Student: An asparagine in a loop just past a helix stands out on this bacterial CBS domain-containing protein. What does an antibody Fv need to grip that site?

The target is: MKSRTVDSIMLPCPENLPLTPSVASGEKIVRAVELMIGHNLDRIAVIRDRRAIGMVRLEEAFKELGLEMPVPGNPE

The starting Fv is: VH: EVQLVESGGGLVQPDGSLRLSCAVSGYSITDEYSWNWIRQTPGKGLEWVASVNYDGRKFYNPSVKGRITISRDGSKNTFYLQMNSLRAEDTAVYYCAKNSVPEDYQLLDVWGQGTLVTVSS VL: DIQLTQSPSSLSASVGDRVTITCRASKSFSSILDTLPNWYQQKPGRAPKLLIYAADKLQSGVPSRFSGSGSGTHFTLTISSLQPEDFATYYCQQQFFGVSTFGQGTKVEIK

Backbone model:
């Protein structure tokens, strides 16, 4: 619980992932969720030394926090 | 200072097509926020139709699935609603609106004045 | 899917009256996601105008006679002393992750 940071659920960084907005390595998963929800993003970069070292997906963050995914407006 | 202006409404036949435009001034639609279409039908009030986020992600109301497409052109600072296979229930005033997220609370803070779409019967 | 139900659908009131409008959500969202409803005023022929956000926060430039309250699934908009310019339709709304849901509206008419 207290050790649940973005690093624990981080995935490999895809090509061309925007670096803004981002969360720092070691940030809490809740903070990444707040940023993704506030920006309507389904993923966010994890940064260390001004470089992307990974990515967090909104779905994985919600799962880790025990939350249901938001109602989708996302067509496929 | 941010202003949104809809255009492209009018009379259209059933099963026809129409493209609405929302011209934005005072802010770049690719810098931040979501850019939304909301419609108001007689007697039903307000209904959200579609949104395009500043990063290009798109969101649609399931009720319009497959018939309506949102898009944007950053060079014209304009976003669009392409409506196909129009039906009588699509008759509405269409507003465009911008979100804002003060203190992480989402709201629609700037609205256009609306454009009327009438689907003849 | 969250549905918002307003009551009453319409009301008549006199200048100076205290008016209360309710908005009920079909289910509560997690407080971590800050999905509290907003309130909009719409006058005939005009676009909606934001009055209250996050249930109880007054938008800049909105008169202090407007207030909001509530939690969970039950929310209210109150006009403490109705003025002639408050004749309008009022909508509650939740905006979340690029998606909006609106209540059906409450029309406030002058008696």
């Amino acid at each position: 619980m207290k050790s649940r940071t973005v690093d624990s659920i981080m995935l490999p960084c895809p090509e061309n992932l925007p670096l803004t907005p981002s969360v720092a390595s070691g940030e809490k998963i809740v903070r990444a969720v707040e940023l993704m929800i506030g920006h309507n993003l389904d993923r966010i970069a994890v940064i260390r030394d001004r470089r992307a070292i990974g990515m967090v997906r909104l779905e994985e963050a919600f799962k880790e926090l025990g939350l249901e995914m938001p109602v989708p407006g996302n067509p496929e | 200072e941010v202003q949104l202006v809809e255009s492209g409404g009018g009379l259209v036949q059933p099963d026809g097509s129409l493209r609405l435009s929302c011209a934005v001034s005072g802010y770049s639609i690719t810098d931040e926020y979501s850019w939304n279409w909301i419609r108001q039908t007689p007697g039903k009030g307000l209904e959200w139709v579609a949104s395009v986020n500043y990063d290009g992600r798109k969101f649609y109301n399931p009720s319009v699935k497959g018939r309506i497409t949102i898009s944007r052109d950053g060079s014209k600072n304009t976003f669009y609603l392409q409506m196909n296979s129009l039906r009588a229930e699509d008759t509405a005033v269409y507003y465009c609106a911008k979100n804002s997220v003060p203190e992480d609370y989402q709201l629609l803070d700037v609205w256009g004045q609306g454009t009327l779409v009438t689907v003849s019967s | 899917d969250i549905q918002l139900t307003q009551s009453p659908s319409s009301l008549s009131a006199s200048v100076g009256d205290r008016v209360t409008i309710t908005c009920r959500a079909s289910k509560s969202f997690s407080s971590i996601l800050d999905t509290l409803p907003n309130w909009y005023q719409q006058k005939p022929g005009r676009a909606p105008k934001l009055l209250i956000y996050a249930a109880d926060k007054l938008q800049s430039g909105v008169p202090s006679r407007f207030s909001g309250s509530g939690s969970g699934t039950h929310f209210t908009l109150t006009i403490s002393s109705l003025q002639p310019e408050d004749f309008a339709t009022y909508y509650c709304q939740q905006q979340f992750f690029g998606v909006s849901t609106f209540g059906q509206g409450t029309k406030v008419e002058i008696k």

Tutor: That is Asn40, which both antibody chains contact at the start. Numbering runs sequentially along each chain; antibody residues carry VH or VL, and unmarked ones are the target's. All structures and binding effects here are computed estimates, untested by experiment.

Student: The first step is VH Tyr54Asn + Tyr60Phe + Asp104Gly + VL Gly98Tyr. The old residues sit against His39, against Gly73 and Pro75, near Glu34, and against Asn40, respectively. Is predicted binding worse?

Tutor: Yes, far worse, with no reliable pose. Tyrosine may crowd the spot where VL Gly98's backbone hydrogen-bonds to Asn40, but no mutation is isolated.

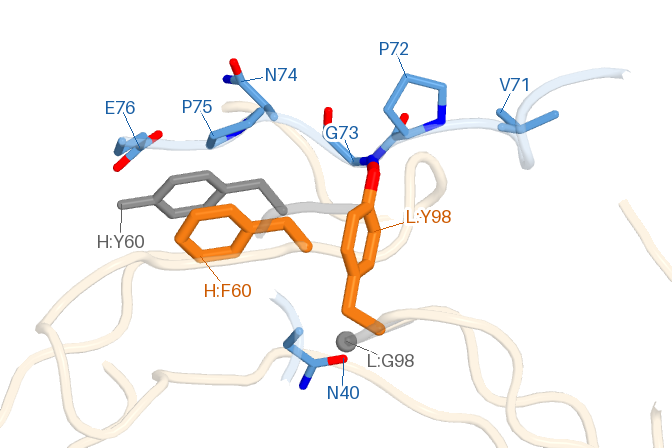
VL Gly98Tyr and VH Tyr60Phe near Asn40 and Gly73, with old side chains gray, new ones orange and target residues blue. Here and below, any dashes link polar atoms that lie close in one sampled model; the text follows the consensus of the predictions, so the two can differ.

Student: VL Phe97Tyr alters a CDR-L3 ring resting on Ile37, Asn40, Leu41 and Leu58. How would you characterise the outcome?

Tutor: Improved predicted binding, so this becomes the parent sequence. Tyrosine keeps that packing, reaches Pro72 and hydrogen-bonds to the backbone of Leu41 and Asp42. Its hydroxyl probably suits the polar edge of this hydrophobic patch.

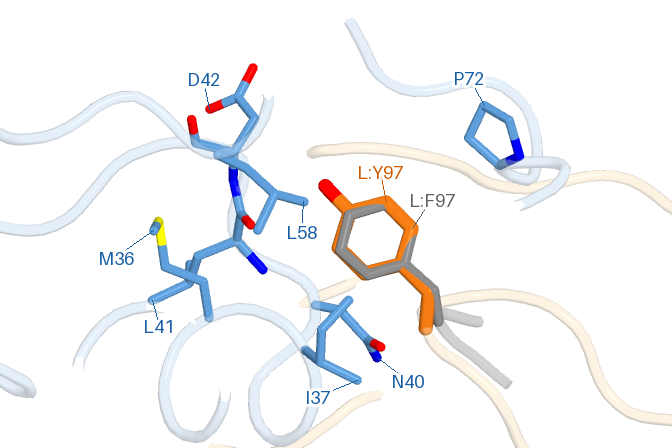
VL Phe97Tyr with Ile37, Leu41, Asp42 and Leu58.

Student: Next is VH Tyr54Val + VL Tyr97Ser + Val99Ile. Besides that ring, it replaces one lying on Leu41 and a valine grazing Pro72. What happens to binding?

Tutor: It likely drops sharply, and no convincing complex forms. Serine probably cannot cover the patch, though the other mutations may contribute.

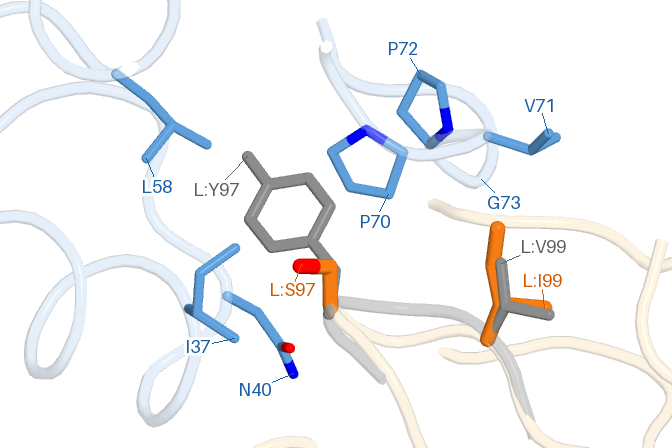
VL Tyr97Ser + Val99Ile overlaid on the parent's pose, near Ile37, Leu58 and Pro72.

Student: In VH Glu103Asp + Asp104Gly + VL Thr35Val + Gln95His, only VH Asp104 has a steady contact beforehand, a salt bridge to Arg31. Does the set help or hurt?

Tutor: It helps in the model, and all four carry forward. VH Asp103 bonds to Arg31 through its backbone, VH Gly104 skims the helix, and VL Val35 stays clear. VL His95 packs on Gly38 and hydrogen-bonds to Asn40, while VH Gln106 loses its hydrogen bonds there. The histidine may matter, as may removing an acid near Glu34, but the credit is shared.

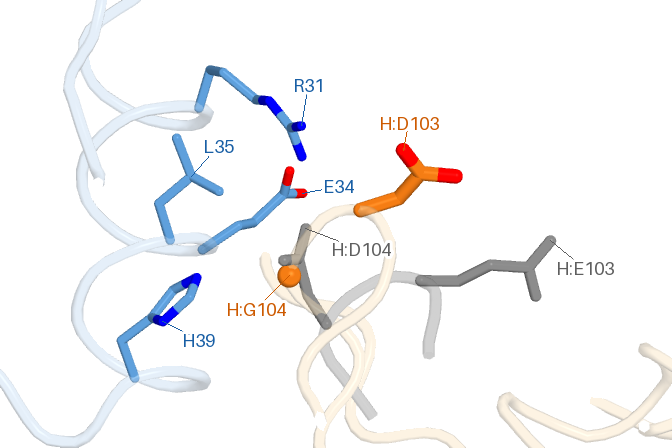
VH Glu103Asp + Asp104Gly beside Arg31 and Glu34.

Student: Take VH Asp55Thr + Phe59Tyr + VL Ile32Tyr + Leu33Ile. The VH pair grazes Leu41 and packs on Asn40 and Gly73; the VL pair covers Val33 and Leu67. Should I expect binding to stay intact?

Tutor: Expect a large change for the worse, without a dependable pose. Reshaping CDR-L1 might spoil its hydrophobic fit.

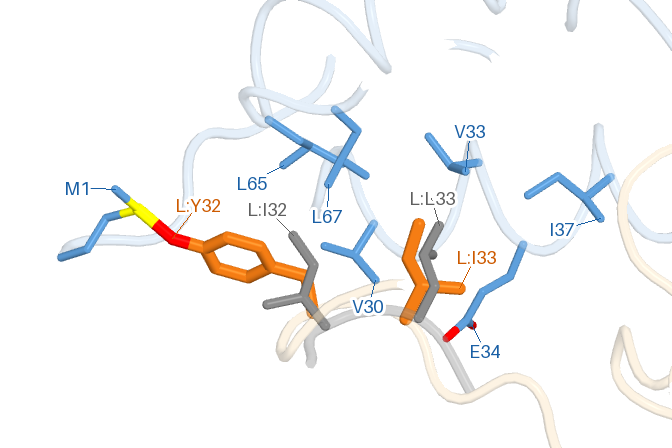
VL Ile32Tyr + Leu33Ile near Val33 and Leu67.

Student: VL Tyr97Gly removes the ring now contacting Asn40, Leu41, Leu58, Met69 and Pro72. True or false: affinity rises.

Tutor: False; predicted affinity plunges, and the Fv finds no settled position. This lone mutation suggests the patch needs filling, although glycine may also loosen the loop.

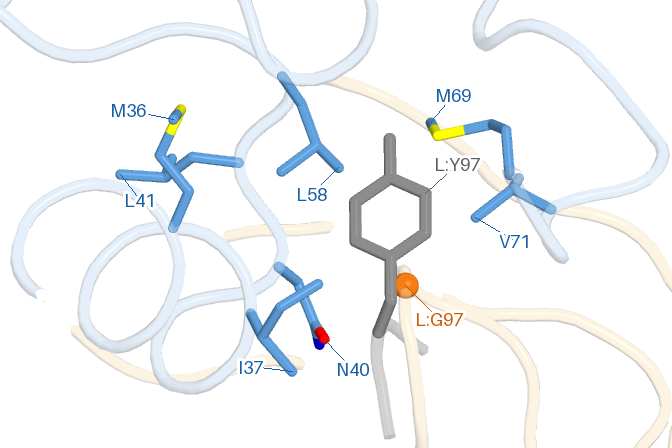
VL Tyr97Gly with Ile37, Leu41 and Leu58.

Student: Now VH Tyr54Phe + Lys58Tyr + VL Phe29Pro. The originals pack on Leu41, brush Gly73 to Pro75, and pack on Phe62. Is this variant worse?

Tutor: No, it is predicted to bind better and becomes the parent sequence. VH Phe54 keeps Leu41 without a hydroxyl, VH Tyr58 rests on Glu76, and VL Pro29 gives up Phe62. Added ring packing or a stiffer CDR-L1 could explain it.

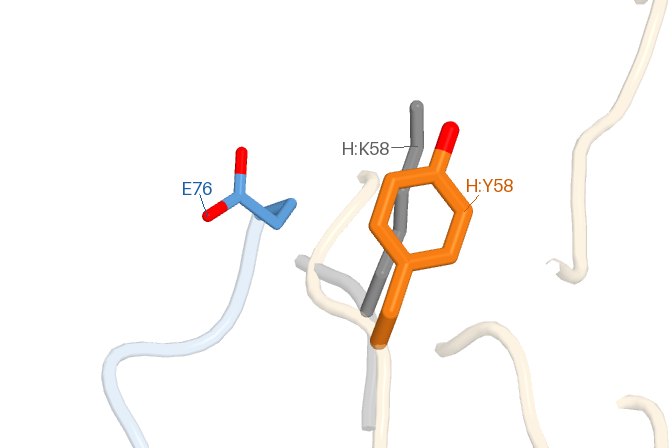
VH Lys58Tyr beside Glu76.

Student: Characterise VH Arg57Gln + Phe59Pro + VL Phe96Asp + Gly98Phe. VL Phe96 covers Ile37 and Pro70, and the other three contact Asn40.

Tutor: Severely impaired binding is predicted, with no trustworthy pose. Putting a charge on hydrophobic surface while disturbing three Asn40 partners is plausibly too much.

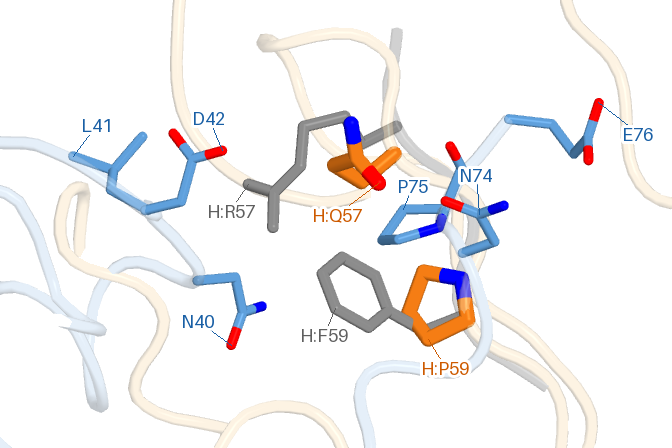
VH Arg57Gln + Phe59Pro overlaid on the parent's pose, near Asn40 and Asp42.

Student: VH Arg57 hydrogen-bonds to Asn40's backbone and leans on Asp42. What happens with VH Arg57Leu alone?

Tutor: Binding likely goes down. Leucine packs on Asp42 and Pro75 but loses the hydrogen bond, suggesting this acidic spot prefers a positive donor.

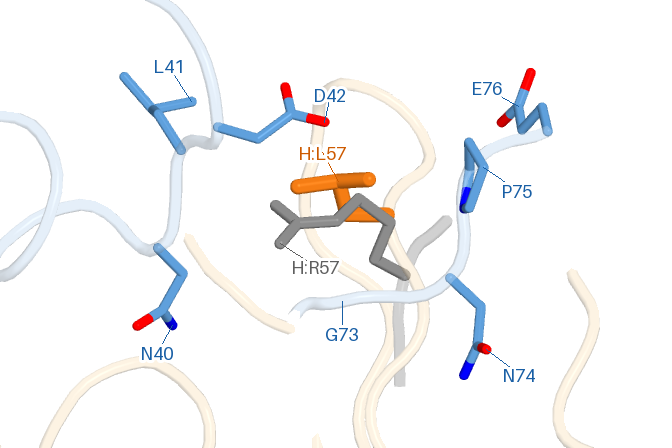
VH Arg57Leu with Asn40, Asp42 and Pro75.

Student: VH Tyr58Lys + Phe59Tyr + Asn99Gln + VL His95Gln replaces the Glu76 contact and three residues around Asn40. Help or hurt?

Tutor: It hurts the prediction badly. VH Tyr59 gains a bond to Asn40's backbone and VH Gln99 still only grazes, but both reverted residues lose their contacts, which may outweigh the gain.

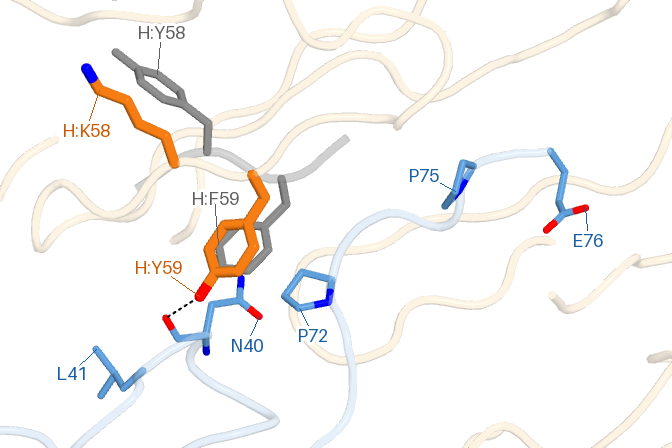
VH Tyr58Lys + Phe59Tyr near Asn40, Pro72 and Glu76.

Student: In VH Gly56Thr + Phe59Trp + Asp103Glu + VL Ser30Asp, the glycine touches nothing steadily, the ring meets Asn40, the aspartate salt-bridges Arg31 and the serine skims Leu67. Does binding stay intact?

Tutor: It is expected to worsen greatly, and the pose is uncertain. Tryptophan may be too bulky beside Asn40.

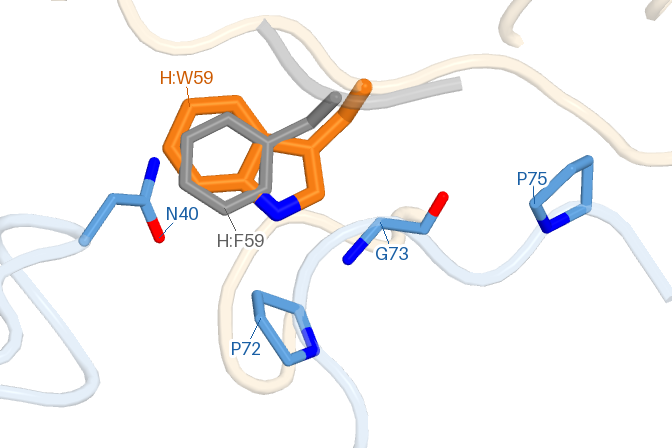
VH Phe59Trp near Asn40 and Pro72.

Student: VH Asp55Thr + Arg57Leu + Tyr58Asn + VL Gly98Asp changes a light touch on Leu41, the Glu76 contact and two Asn40 partners. True or false: affinity rises.

Tutor: False; computed affinity falls steeply. The Fv sits differently, with VH Leu57 on Asn40 and VL Asp98 disengaged, perhaps because both original hydrogen bonds are gone.

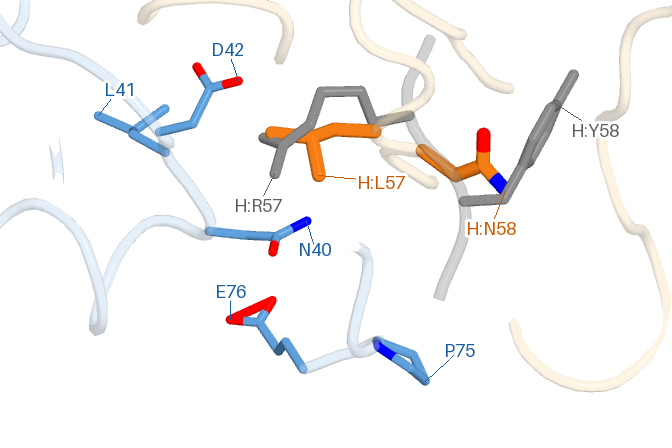
VH Arg57Leu + Tyr58Asn near Asn40 and Asp42.

Student: VH Gly56Ser + Arg57Pro + VL His95Asn replaces the free glycine and two residues bonded to Asn40. Is it worse?

Tutor: Yes, much worse in the model. Serine skims the target's loop, proline packs on Leu41 and Asp42, and asparagine makes no lasting contact. A new salt bridge from VH Asp55 to Arg43 apparently cannot offset the lost bonds.

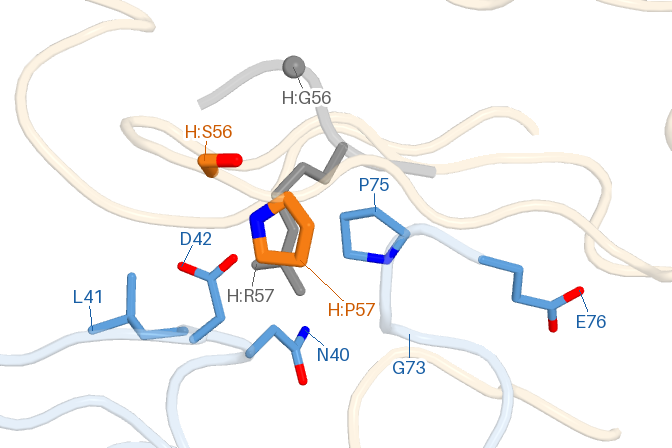
VH Gly56Ser + Arg57Pro near Asn40, Leu41 and Asp42.

Student: Characterise VH Ser34Asp + Phe54Ser + Arg57Lys + Tyr58Ala. The serine grazes Asn40; the others pack on Leu41, Asp42 and Glu76.

Tutor: Predicted binding is about unchanged, so the parent sequence stays. Packing dwindles at all three CDR-H2 positions, but VH Asp34 hydrogen-bonds to Asn40 and VH Asp55 pairs with Arg43, possibly compensating.

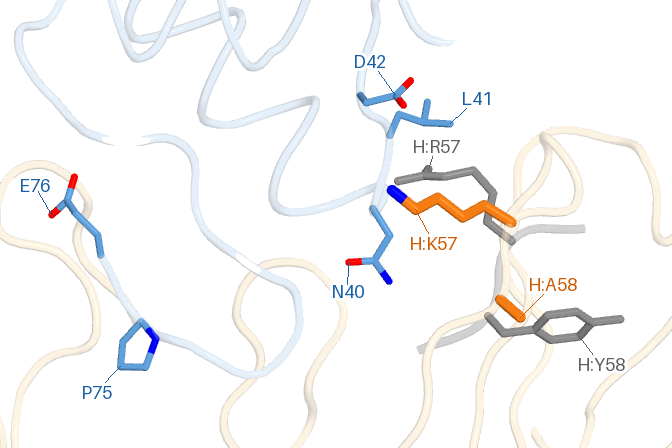
VH Arg57Lys + Tyr58Ala near Asp42 and Glu76.

Student: What happens with VH Arg57Lys + Asp103Val + VL His95Phe, replacing two Asn40 partners and the bridge to Arg31?

Tutor: Binding likely collapses, with no credible pose. Since lysine was tolerated in other company, suspicion falls on the nonpolar replacements for polar contacts.

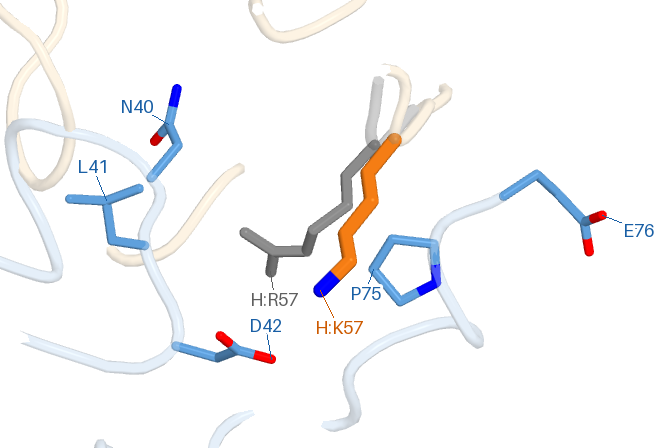
VH Arg57Lys overlaid on the parent's pose, near Asn40 and Asp42.

Student: VH Arg57Lys + Tyr58Lys + VL His95Gln + Tyr97Phe alters contacts with Asn40, Asp42, Glu76 and the hydrophobic patch. Help or hurt?

Tutor: It is predicted to hurt considerably. VH Lys57 salt-bridges Asp42 and VL Phe97 still covers the patch, but the other two make no steady contact. Undoing several earlier mutations together probably accounts for it.

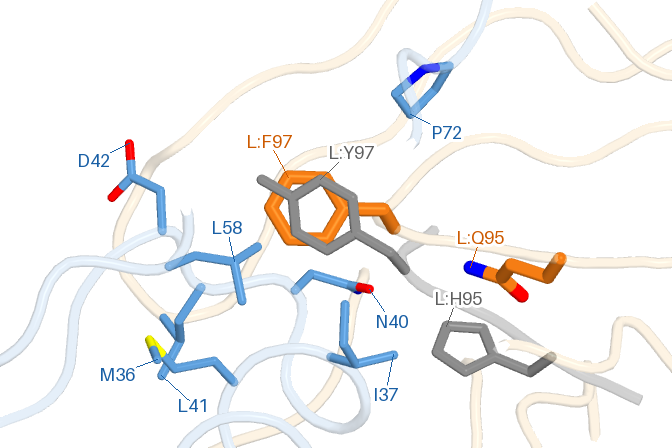
VL His95Gln + Tyr97Phe with Ile37, Asn40 and Leu58.

Student: VH Gly56Ala + Arg57Trp + Phe59Tyr + VL Phe96Tyr enlarges the free glycine, two Asn40 partners and the ring on Ile37 and Pro70. Does binding stay intact?

Tutor: Expect it to become far worse. Crowding is possible, but without a reliable pose, contacts cannot explain it.

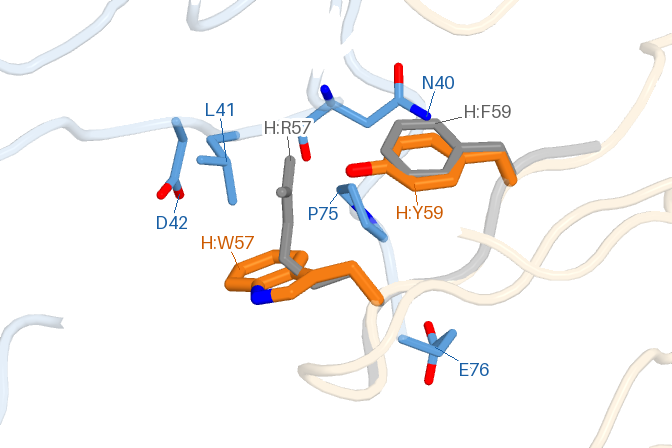
VH Arg57Trp + Phe59Tyr overlaid on the parent's pose, near Asn40 and Asp42.

Student: Which design comes out best?

Tutor: The parent sequence from step seven, with a confident modelled interface and far better predicted binding than the start. It carries VH Tyr54Phe + Lys58Tyr + Glu103Asp + Asp104Gly + VL Phe29Pro + Thr35Val + Gln95His + Phe97Tyr.

Its sequence is: VH: EVQLVESGGGLVQPDGSLRLSCAVSGYSITDEYSWNWIRQTPGKGLEWVASVNFDGRYFYNPSVKGRITISRDGSKNTFYLQMNSLRAEDTAVYYCAKNSVPDGYQLLDVWGQGTLVTVSS VL: DIQLTQSPSSLSASVGDRVTITCRASKSPSSILDVLPNWYQQKPGRAPKLLIYAADKLQSGVPSRFSGSGSGTHFTLTISSLQPEDFATYYCQQHFYGVSTFGQGTKVEIK

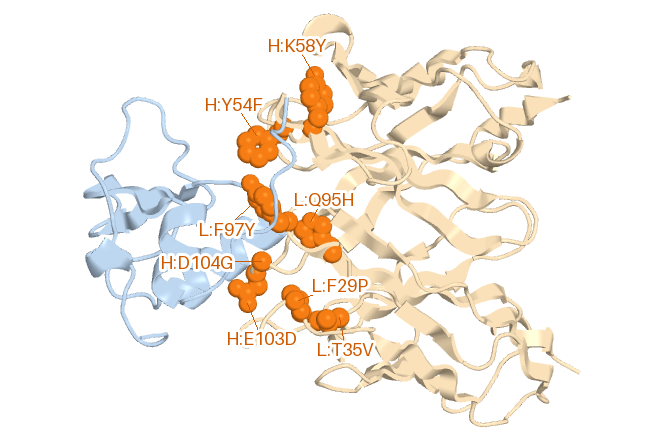
The final complex, target pale blue and binder pale orange, with side chains that differ from the start as orange spheres.

Student: So what does this target want?

Tutor: The predictions favor an aromatic ring at VL 97 over Ile37 and Leu58, preferably tyrosine, although its extra hydrogen bonds do not persist in the final model. They favor hydrogen bonds around Asn40, from VH Asn53, VH Arg57, VL His95 and the backbone of VL Gly98. Evidence is less direct for phenylalanines at VH 59 and VL 96 and for an acid at VH 103 facing Arg31. The rings at VH 54 and 58 seem replaceable when other contacts compensate.

The models argue against stripping the ring from VL 97 or making VH 57 nonpolar. Enlarging VL Gly98 or replacing VL His95 also looks risky, though those mutations appear only in combinations.